Tuning a helical minibinder against a TraR/DksA family regulator

The surface this binder covers consists of a charged helix, rich in glutamate, and the loop that follows it, where exposed backbone sits beside a tyrosine, a leucine and a cysteine. It belongs to a bacterial transcriptional regulator of the TraR/DksA family.

Target sequence: MREDEARQRLTRRAAELDEEDRAGAEGRAPVTLQQDSVGRLSRMDAMQQQAMAQAQERRRAAERKRIAAALERLDEGEWGYCLTCGEEIAAKRLEHDPSVATCVRCAAGQD

The starting minibinder, 89 residues long: SEELEEHAHRLRREGARIARGFAAALQHLNREGGQRLREESVREFERYAAREVGKFEDPRLKRAAEEMAERQARMFARHLESMIEDRFQ

Computed backbone of the complex, before any changes:
Amino acid sequence: MREDEARQRLTRRAAELDEEDRAGAEGRAPVTLQQDSVGRLSRMDAMQQQAMAQAQERRRAAERKRIAAALERLDEGEWGYCLTCGEEIAAKRLEHDPSVATCVRCAAGQD
Amino acid sequence: SEELEEHAHRLRREGARIARGFAAALQHLNREGGQRLREESVREFERYAAREVGKFEDPRLKRAAEEMAERQARMFARHLESMIEDRFQ
């Protein structure tokens, strides 16, 4: 993958995350609990949906941080090198996810 | 040039080595200790980079090597700071 293509994909993904955050901000209000027999199931579903939305917000924030770091590496001419060992990251790995900061070998050591 | 490419490679490898040591030590420090170690690690990288730049005799290559080292030092410092943020946030 070329660096200009990587920048375009990362920029597009950041914009998608920003749009998802705007939509999600409207849905993050605390849920109102109801008191009836059907309300117990509805209450559990609403609380689960709120927890899932909050988890998704955290995942988006983490992805945005990785994208920002990858864009900074592109700006400085350091994109495509493993932060753990310093060697080049495989092209296929970067094609799959241009925001990765580690090669397959070093990433496997983290799992 | 081939010389500058090798220079960049050596800087990346040394930075990665220092960062691995920093990451391991960070697990045993508080935030203030981590910040002090980050400052020491950046100075260690900068000393290595200065020695490598000093090996260039051609003034144009030396200037390019110095600029490269400065960019990598900034990126290195930000990388270590990110590890501190992840550890304590």

All structures and binding effects described here come from computational prediction, not from experiments.

At the start, the binder's first helix meets the target loop through Arg12, Ala16 and Arg20. Its third helix faces the target helix and part of the loop through Gln72, Arg74, Met75, Arg78, His79 and Asp86. Each step changes the parent sequence, meaning the best design so far, and is judged against it.

1. Problem: What does Q72K+H79Y do in the binder's third helix? Solution: The pair is predicted to strengthen binding greatly. Gln72 only rests against target Glu78, whereas the positive Lys72 forms a salt bridge with it and hydrogen bonds to the backbone of target Glu76. Tyr79 keeps the histidine's contact with target Leu83 and adds a hydrogen bond to Thr84. Elsewhere, binder Arg71 replaces Arg74 as the partner of target Glu76, and binder Asp86 loses target Lys65. Neither change can be credited alone, and both enter the parent sequence.

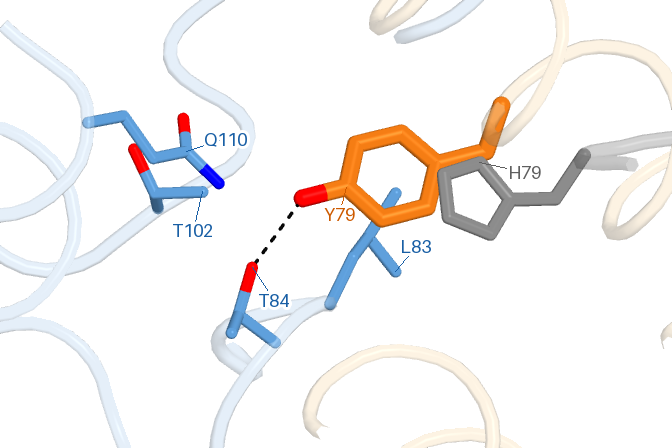
H79Y with target Leu83, Thr84, Thr102 and Gln110, showing the old side chain in gray, the new one in orange and target residues in blue. Only one of the repeated predictions is pictured each time, with dashes for its possible hydrogen bonds; the discussion ignores those that don't recur across predictions.

2. Problem: How does R12I+A23H fare in the first helix? Solution: The modelled interface deteriorates sharply. Ile12 still touches target Glu78 and Tyr81, but cannot reproduce the arginine's salt bridge to Glu78 or its hydrogen bond to the Gly77 backbone. Position 23 has no lasting contact either way, so the lost polar bonds are the likelier cause, despite a new hydrogen bond from binder His9 to target Tyr81.

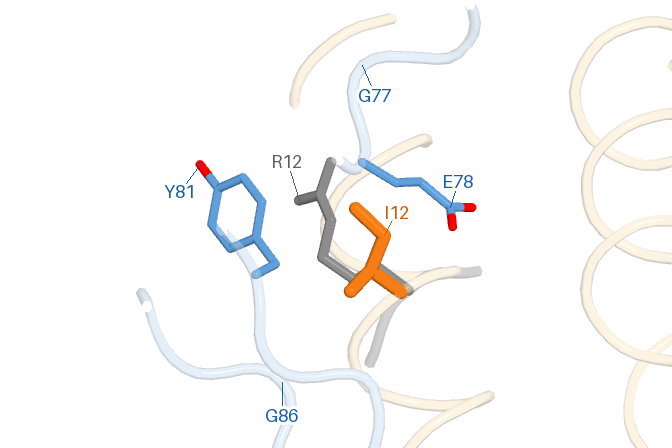
R12I beside target Gly77, Glu78, Tyr81 and Gly86.

3. Problem: What happens when A16L+A19L enlarges two first-helix alanines? Solution: Predicted binding weakens greatly. In the parent sequence, Ala16 sits against target Cys85, and Ala19 grazes target Leu83 and Thr84. The variant cannot be placed reliably on the target, so it is only an inference that leucine is too bulky for this close approach.

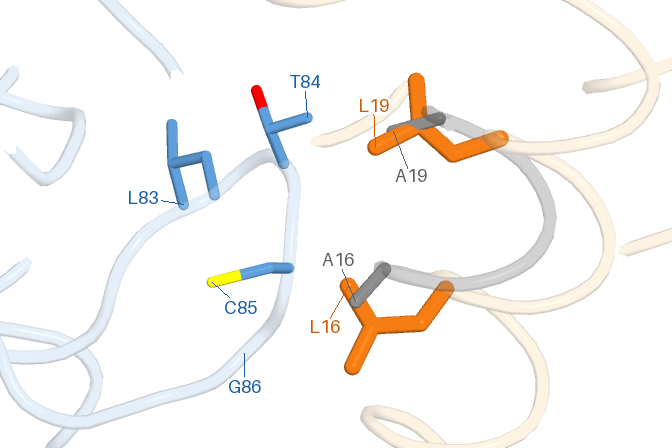
A16L+A19L with target Leu83, Thr84, Cys85 and Gly86.

4. Problem: What follows from shortening two third-helix side chains with K72S+E85D? Solution: The pair is predicted to weaken binding severely, and the binder's position becomes uncertain. In the parent sequence, Lys72 bonds to target Glu78 and the Glu76 backbone, while binder Glu85 pairs with target Lys65. Serine lacks the charge and aspartate has less reach, so either change could be responsible.

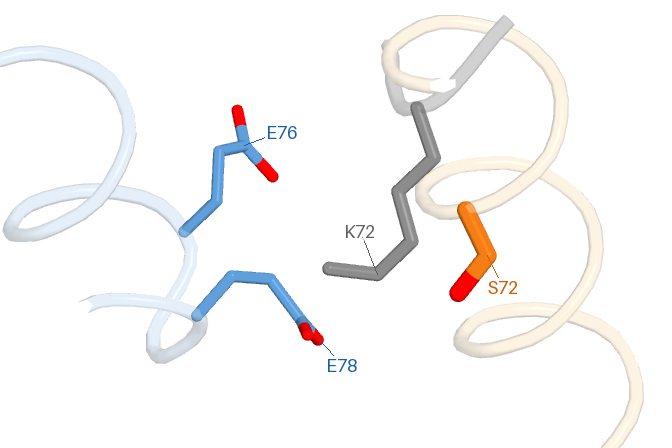
K72S with target Glu76 and Glu78.

5. Problem: How does the third helix respond to M75F? Solution: The modelled interface improves greatly. Met75 lies against target Glu72, Arg73, Glu76 and Glu78; Phe75 trades Glu72 for Leu83 as the binder shifts. The rigid ring probably fits better between that leucine and the carbon stems of the charged side chains. Binder Lys72 and Tyr79 lose their hydrogen bonds, but Ala16 reaches target Thr84, and Arg78 and Asp86 gain salt bridges to target Glu76 and Lys65, respectively. Phe75 joins the parent sequence.

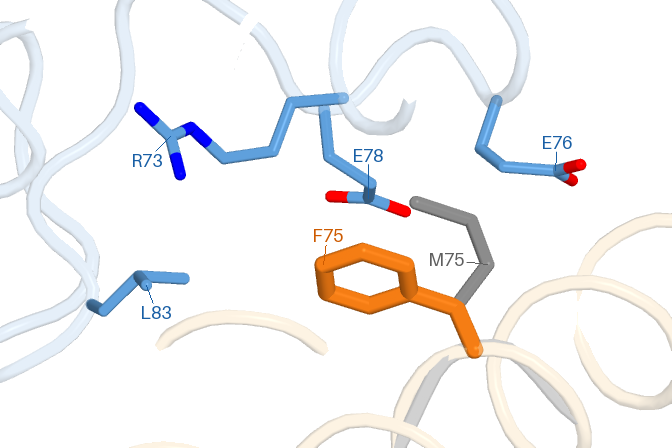
M75F, with the old binder laid onto the new pose, among target Arg73, Glu76, Glu78 and Leu83.

6. Problem: What is the effect of R78A, one turn further along? Solution: Predicted binding stays about the same. Binder Arg78 forms salt bridges with target Glu72 and Glu76, while alanine merely brushes Glu72. Those bridges seem to add little, perhaps because water competes for the charges. The parent sequence keeps Arg78.

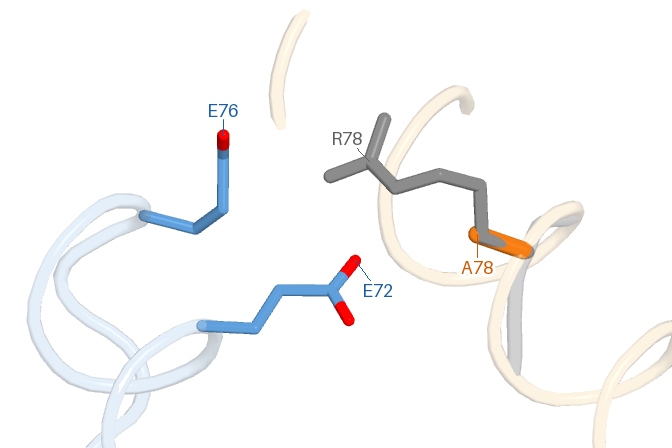
R78A opposite target Glu72 and Glu76.

7. Problem: And what of Y79L, next door? Solution: The modelled interface holds steady. Leucine contacts target Leu83 just as tyrosine does, and the tyrosine's hydrogen bond is already gone after step 5. Nonpolar contact appears sufficient here, though the change is not carried forward.

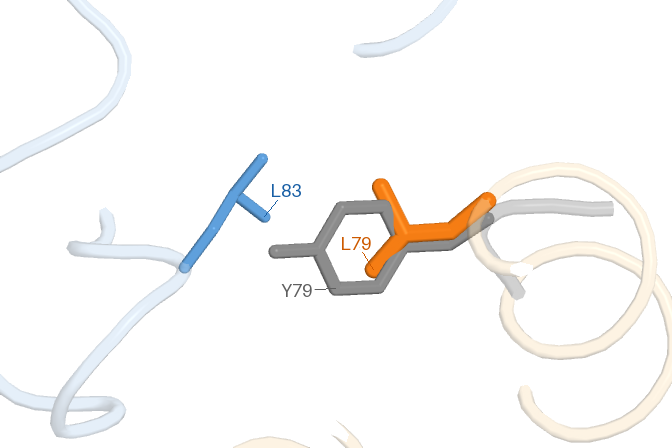
Y79L next to target Leu83.

8. Problem: Where does R12E+A16Y take the first helix? Solution: Binding is predicted to be far weaker, with no trustworthy arrangement of the complex. Glutamate puts a negative charge where Arg12 pairs with target Glu78, and tyrosine puts a large ring where Ala16 nestles against target Thr84 and Cys85. Repulsion and crowding are both plausible, and this step cannot separate them.

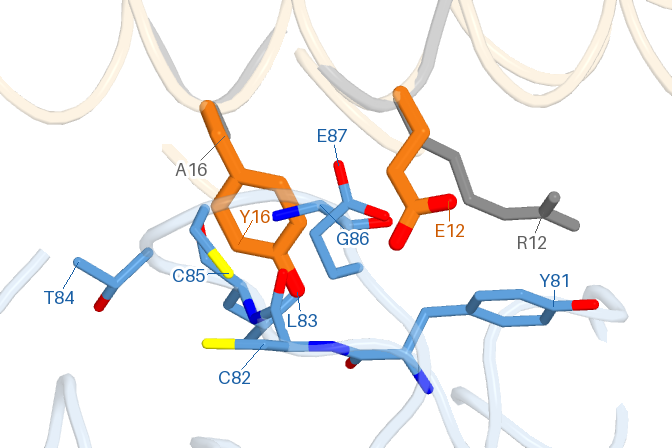
R12E+A16Y laid onto the earlier design's pose, along target residues Tyr81 through Glu87.

9. Problem: What does R78A+D86R do to the third helix's contacts? Solution: The modelled interface deteriorates. Ala78 gives up the salt bridges to target Glu72 and Glu76, and Arg86 loses the aspartate's bridge to target Lys65. Binder Arg71 also loses its bridge to Glu76, and Ala16 parts from target Thr84. Since R78A alone is neutral, the charge reversal near Lys65 is the likely cause, at least in this combination.

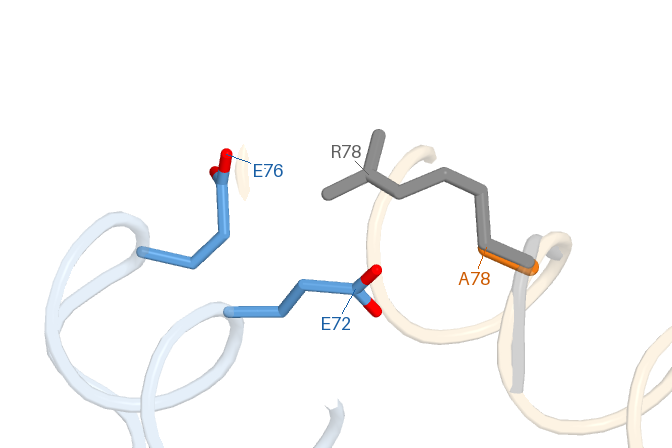
R78A with target Glu72 and Glu76.

10. Problem: How do the larger rings of H9Y+Y79W perform? Solution: They are predicted to weaken binding. In the first helix, His9 only skims target Gly86 and Glu87, whereas Tyr9 leans on Glu87 and hydrogen bonds to it. Trp79 retains target Leu83. However, binder Arg12 exchanges its bonds to target Gly77 and Glu78 for one to the Gly86 backbone, and Ala16 loses target Thr84. This rearrangement may cost more than the new bonds return.

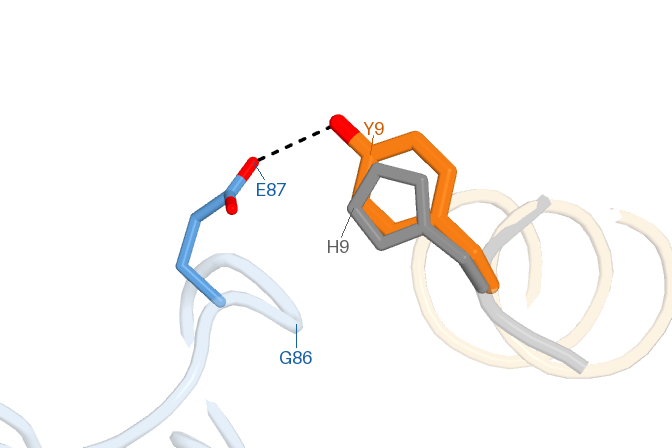
H9Y near target Gly86 and Glu87.

11. Problem: What comes of R78I? Solution: Predicted binding weakens. Like alanine, isoleucine drops the salt bridges and hardly reaches target Glu72, so lost charge alone cannot explain the result. Here binder Arg71 also loses its bridge to target Glu76, and Ala16 its contact with target Thr84. Isoleucine branches close to the backbone, which may disturb how the helix sits.

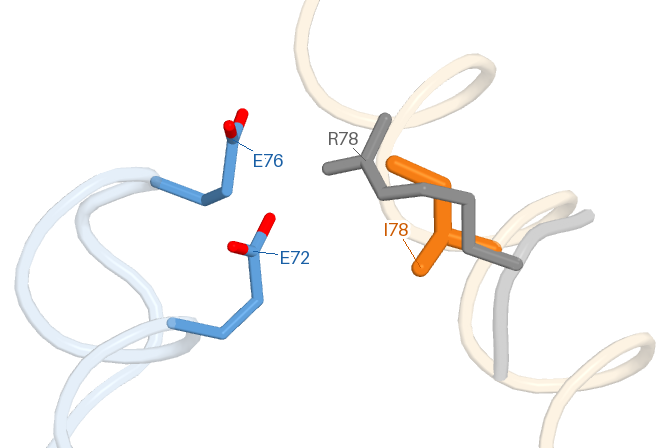
R78I facing target Glu72 and Glu76.

12. Problem: What does R31P+R71Q do across the second and third helices? Solution: The modelled interface is about as good as before. Position 31 has no steady hold on the target, and proline seems tolerated there despite its tendency to break helices. Arg71 bonds to the target's Asp75 backbone and Glu76 charge; Gln71 instead hydrogen bonds to both backbone and side chain of Glu76, apparently a fair exchange. Neither change is kept.

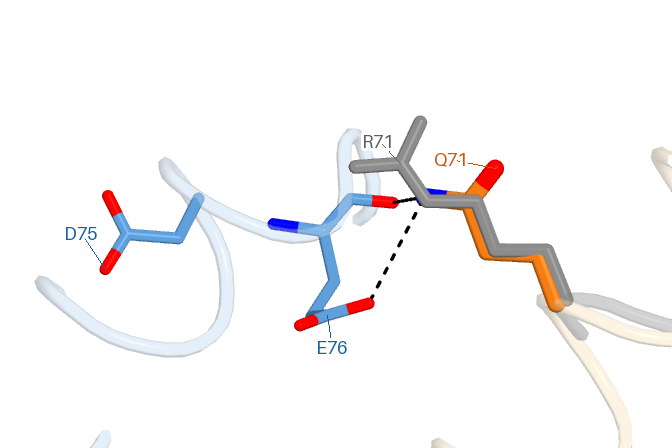
R71Q beside target Asp75 and Glu76.

13. Problem: How does H9K+R20S play out along the first helix? Solution: The pair is predicted to weaken binding. Lys9 finds no stable partner. Ser20 preserves the hydrogen bond to the backbone of target Thr84 but lacks the arginine's packing against that residue. Binder Arg12 also loses its bonds to target Gly77 and Glu78, and Arg71 its bridge to target Glu76, so the cost may be spread across the interface.

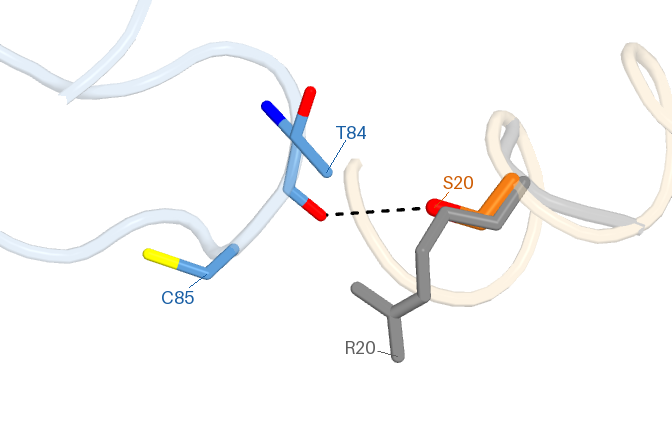
R20S with target Thr84 and Cys85.

14. Problem: What about R20H+R78N, one change in each contacting helix? Solution: The modelled interface deteriorates. His20 loses the arginine's hold on target Thr84, Asn78 only grazes target Glu72, and binder Arg71 no longer pairs with target Glu76. Losing Arg20 is a plausible cause, but position 78 tolerates some replacements better than others, so asparagine may contribute.

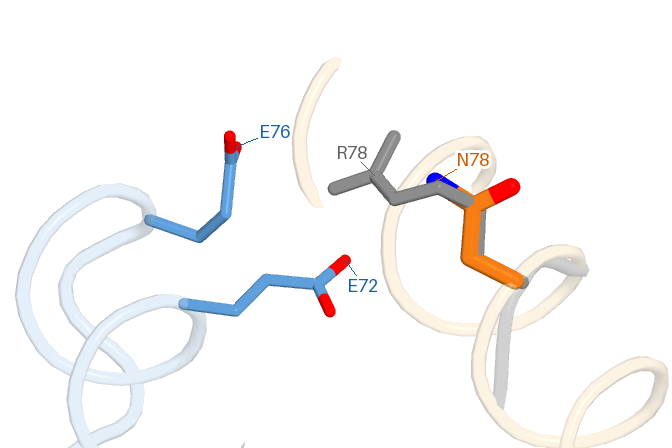
R78N opposite target Glu72 and Glu76.

15. Problem: Does R10K in the first helix make a difference? Solution: Predicted binding is essentially unchanged. Neither residue makes a lasting contact with the target, and the positive charge is conserved. The parent sequence stays as it is.

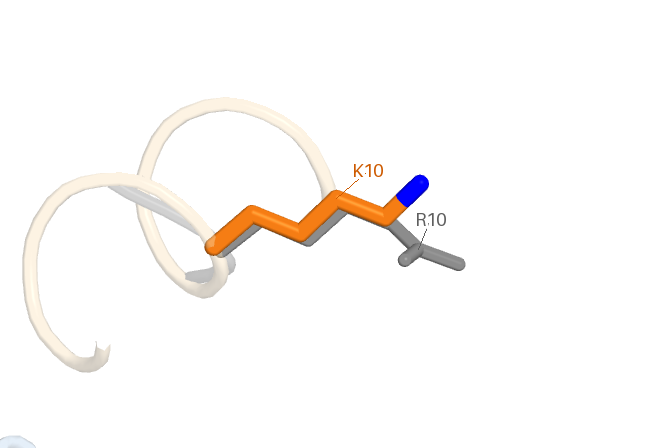
R10K, with no target residue close enough to be drawn.

16. Problem: What does the same substitution do one turn away, as R13K? Solution: The modelled interface comes out about even. Arg13 lightly touches target Cys85, Gly86 and Glu87, while Lys13 settles against Gly86 and forms a salt bridge with Glu87. As in step 6, a visible salt bridge need not bring a net benefit, and the change is left behind.

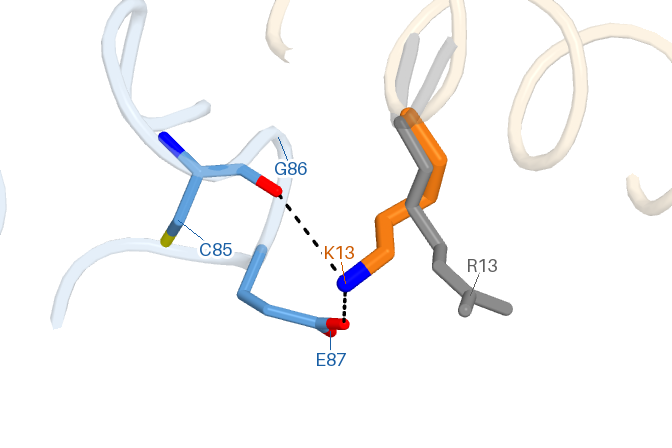
R13K alongside target Cys85, Gly86 and Glu87.

17. Problem: How does the third helix take F75H+R78N? Solution: Predicted binding falls steeply, and no dependable placement emerges. Histidine is smaller and more polar than Phe75, so it probably fills the space among target Arg73, Glu76, Glu78 and Leu83 less well. Asn78 also removes the charge that pairs with target Glu72 and Glu76, and may share the blame.

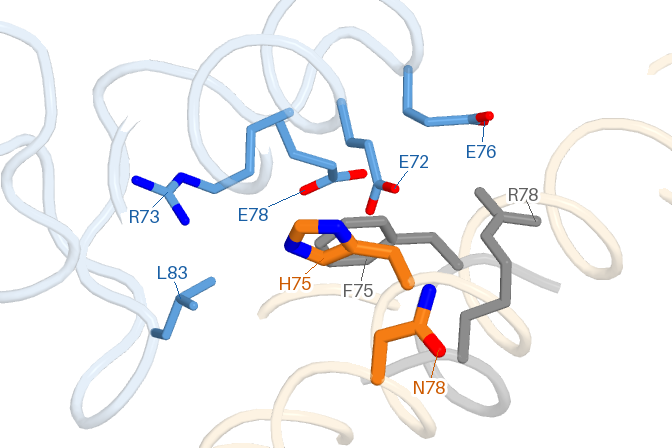
F75H+R78N with target Glu72, Arg73, Glu76, Glu78 and Leu83.

18. Problem: What happens when F75K sets a positive charge near the target's glutamates? Solution: This change is predicted to weaken binding greatly. The complex is too uncertain for new contacts to be read. Although target Glu76 and Glu78 flank Phe75, so do Arg73 and Leu83, and the site appears to need nonpolar bulk more than an opposite charge.

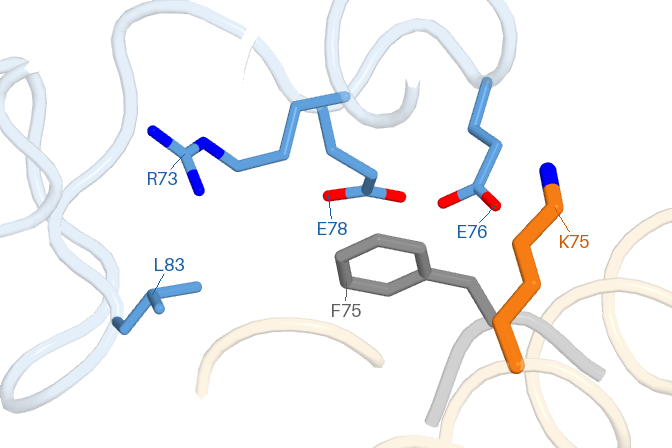
F75K among target Arg73, Glu76, Glu78 and Leu83.

The best design overall carries Q72K+M75F+H79Y, from steps 1 and 5. Its interface is modelled with confidence, and it is predicted to bind far more strongly than the starting design.

Final sequence: SEELEEHAHRLRREGARIARGFAAALQHLNREGGQRLREESVREFERYAAREVGKFEDPRLKRAAEEMAERKARFFARYLESMIEDRFQ

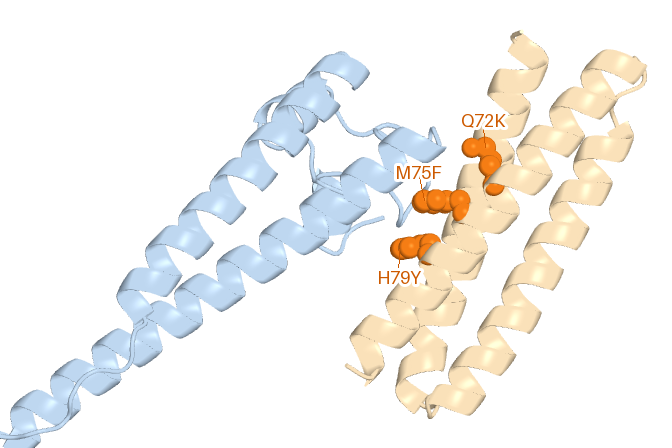
The whole final complex, with the target in pale blue, the binder in pale orange and side chains that differ from the start as orange spheres.

For this target, the predictions favor a nonpolar center bordered by charged and polar contacts. The clearest preference is phenylalanine at binder position 75, reaching target Leu83, with tyrosine or leucine at 79 touching the same residue. Binder Lys72 and Arg12 pair with target Glu78, small Ala16 and long Arg20 meet the loop around target Thr84, and Asp86 pairs with target Lys65. These all look worth keeping, though the evidence for each comes from paired changes.

There is more freedom at binder position 71, where glutamine's hydrogen bonds appear to serve, at 78, where alanine does as well as arginine, and at 10 and 13, which accept lysine. The predictions argue directly against lysine at 75 and isoleucine at 78. Less directly, they discourage histidine at 75, bulk at 16 and 19, short side chains at 20, a positive charge at 86, and removing the positive charges at 12 and 72.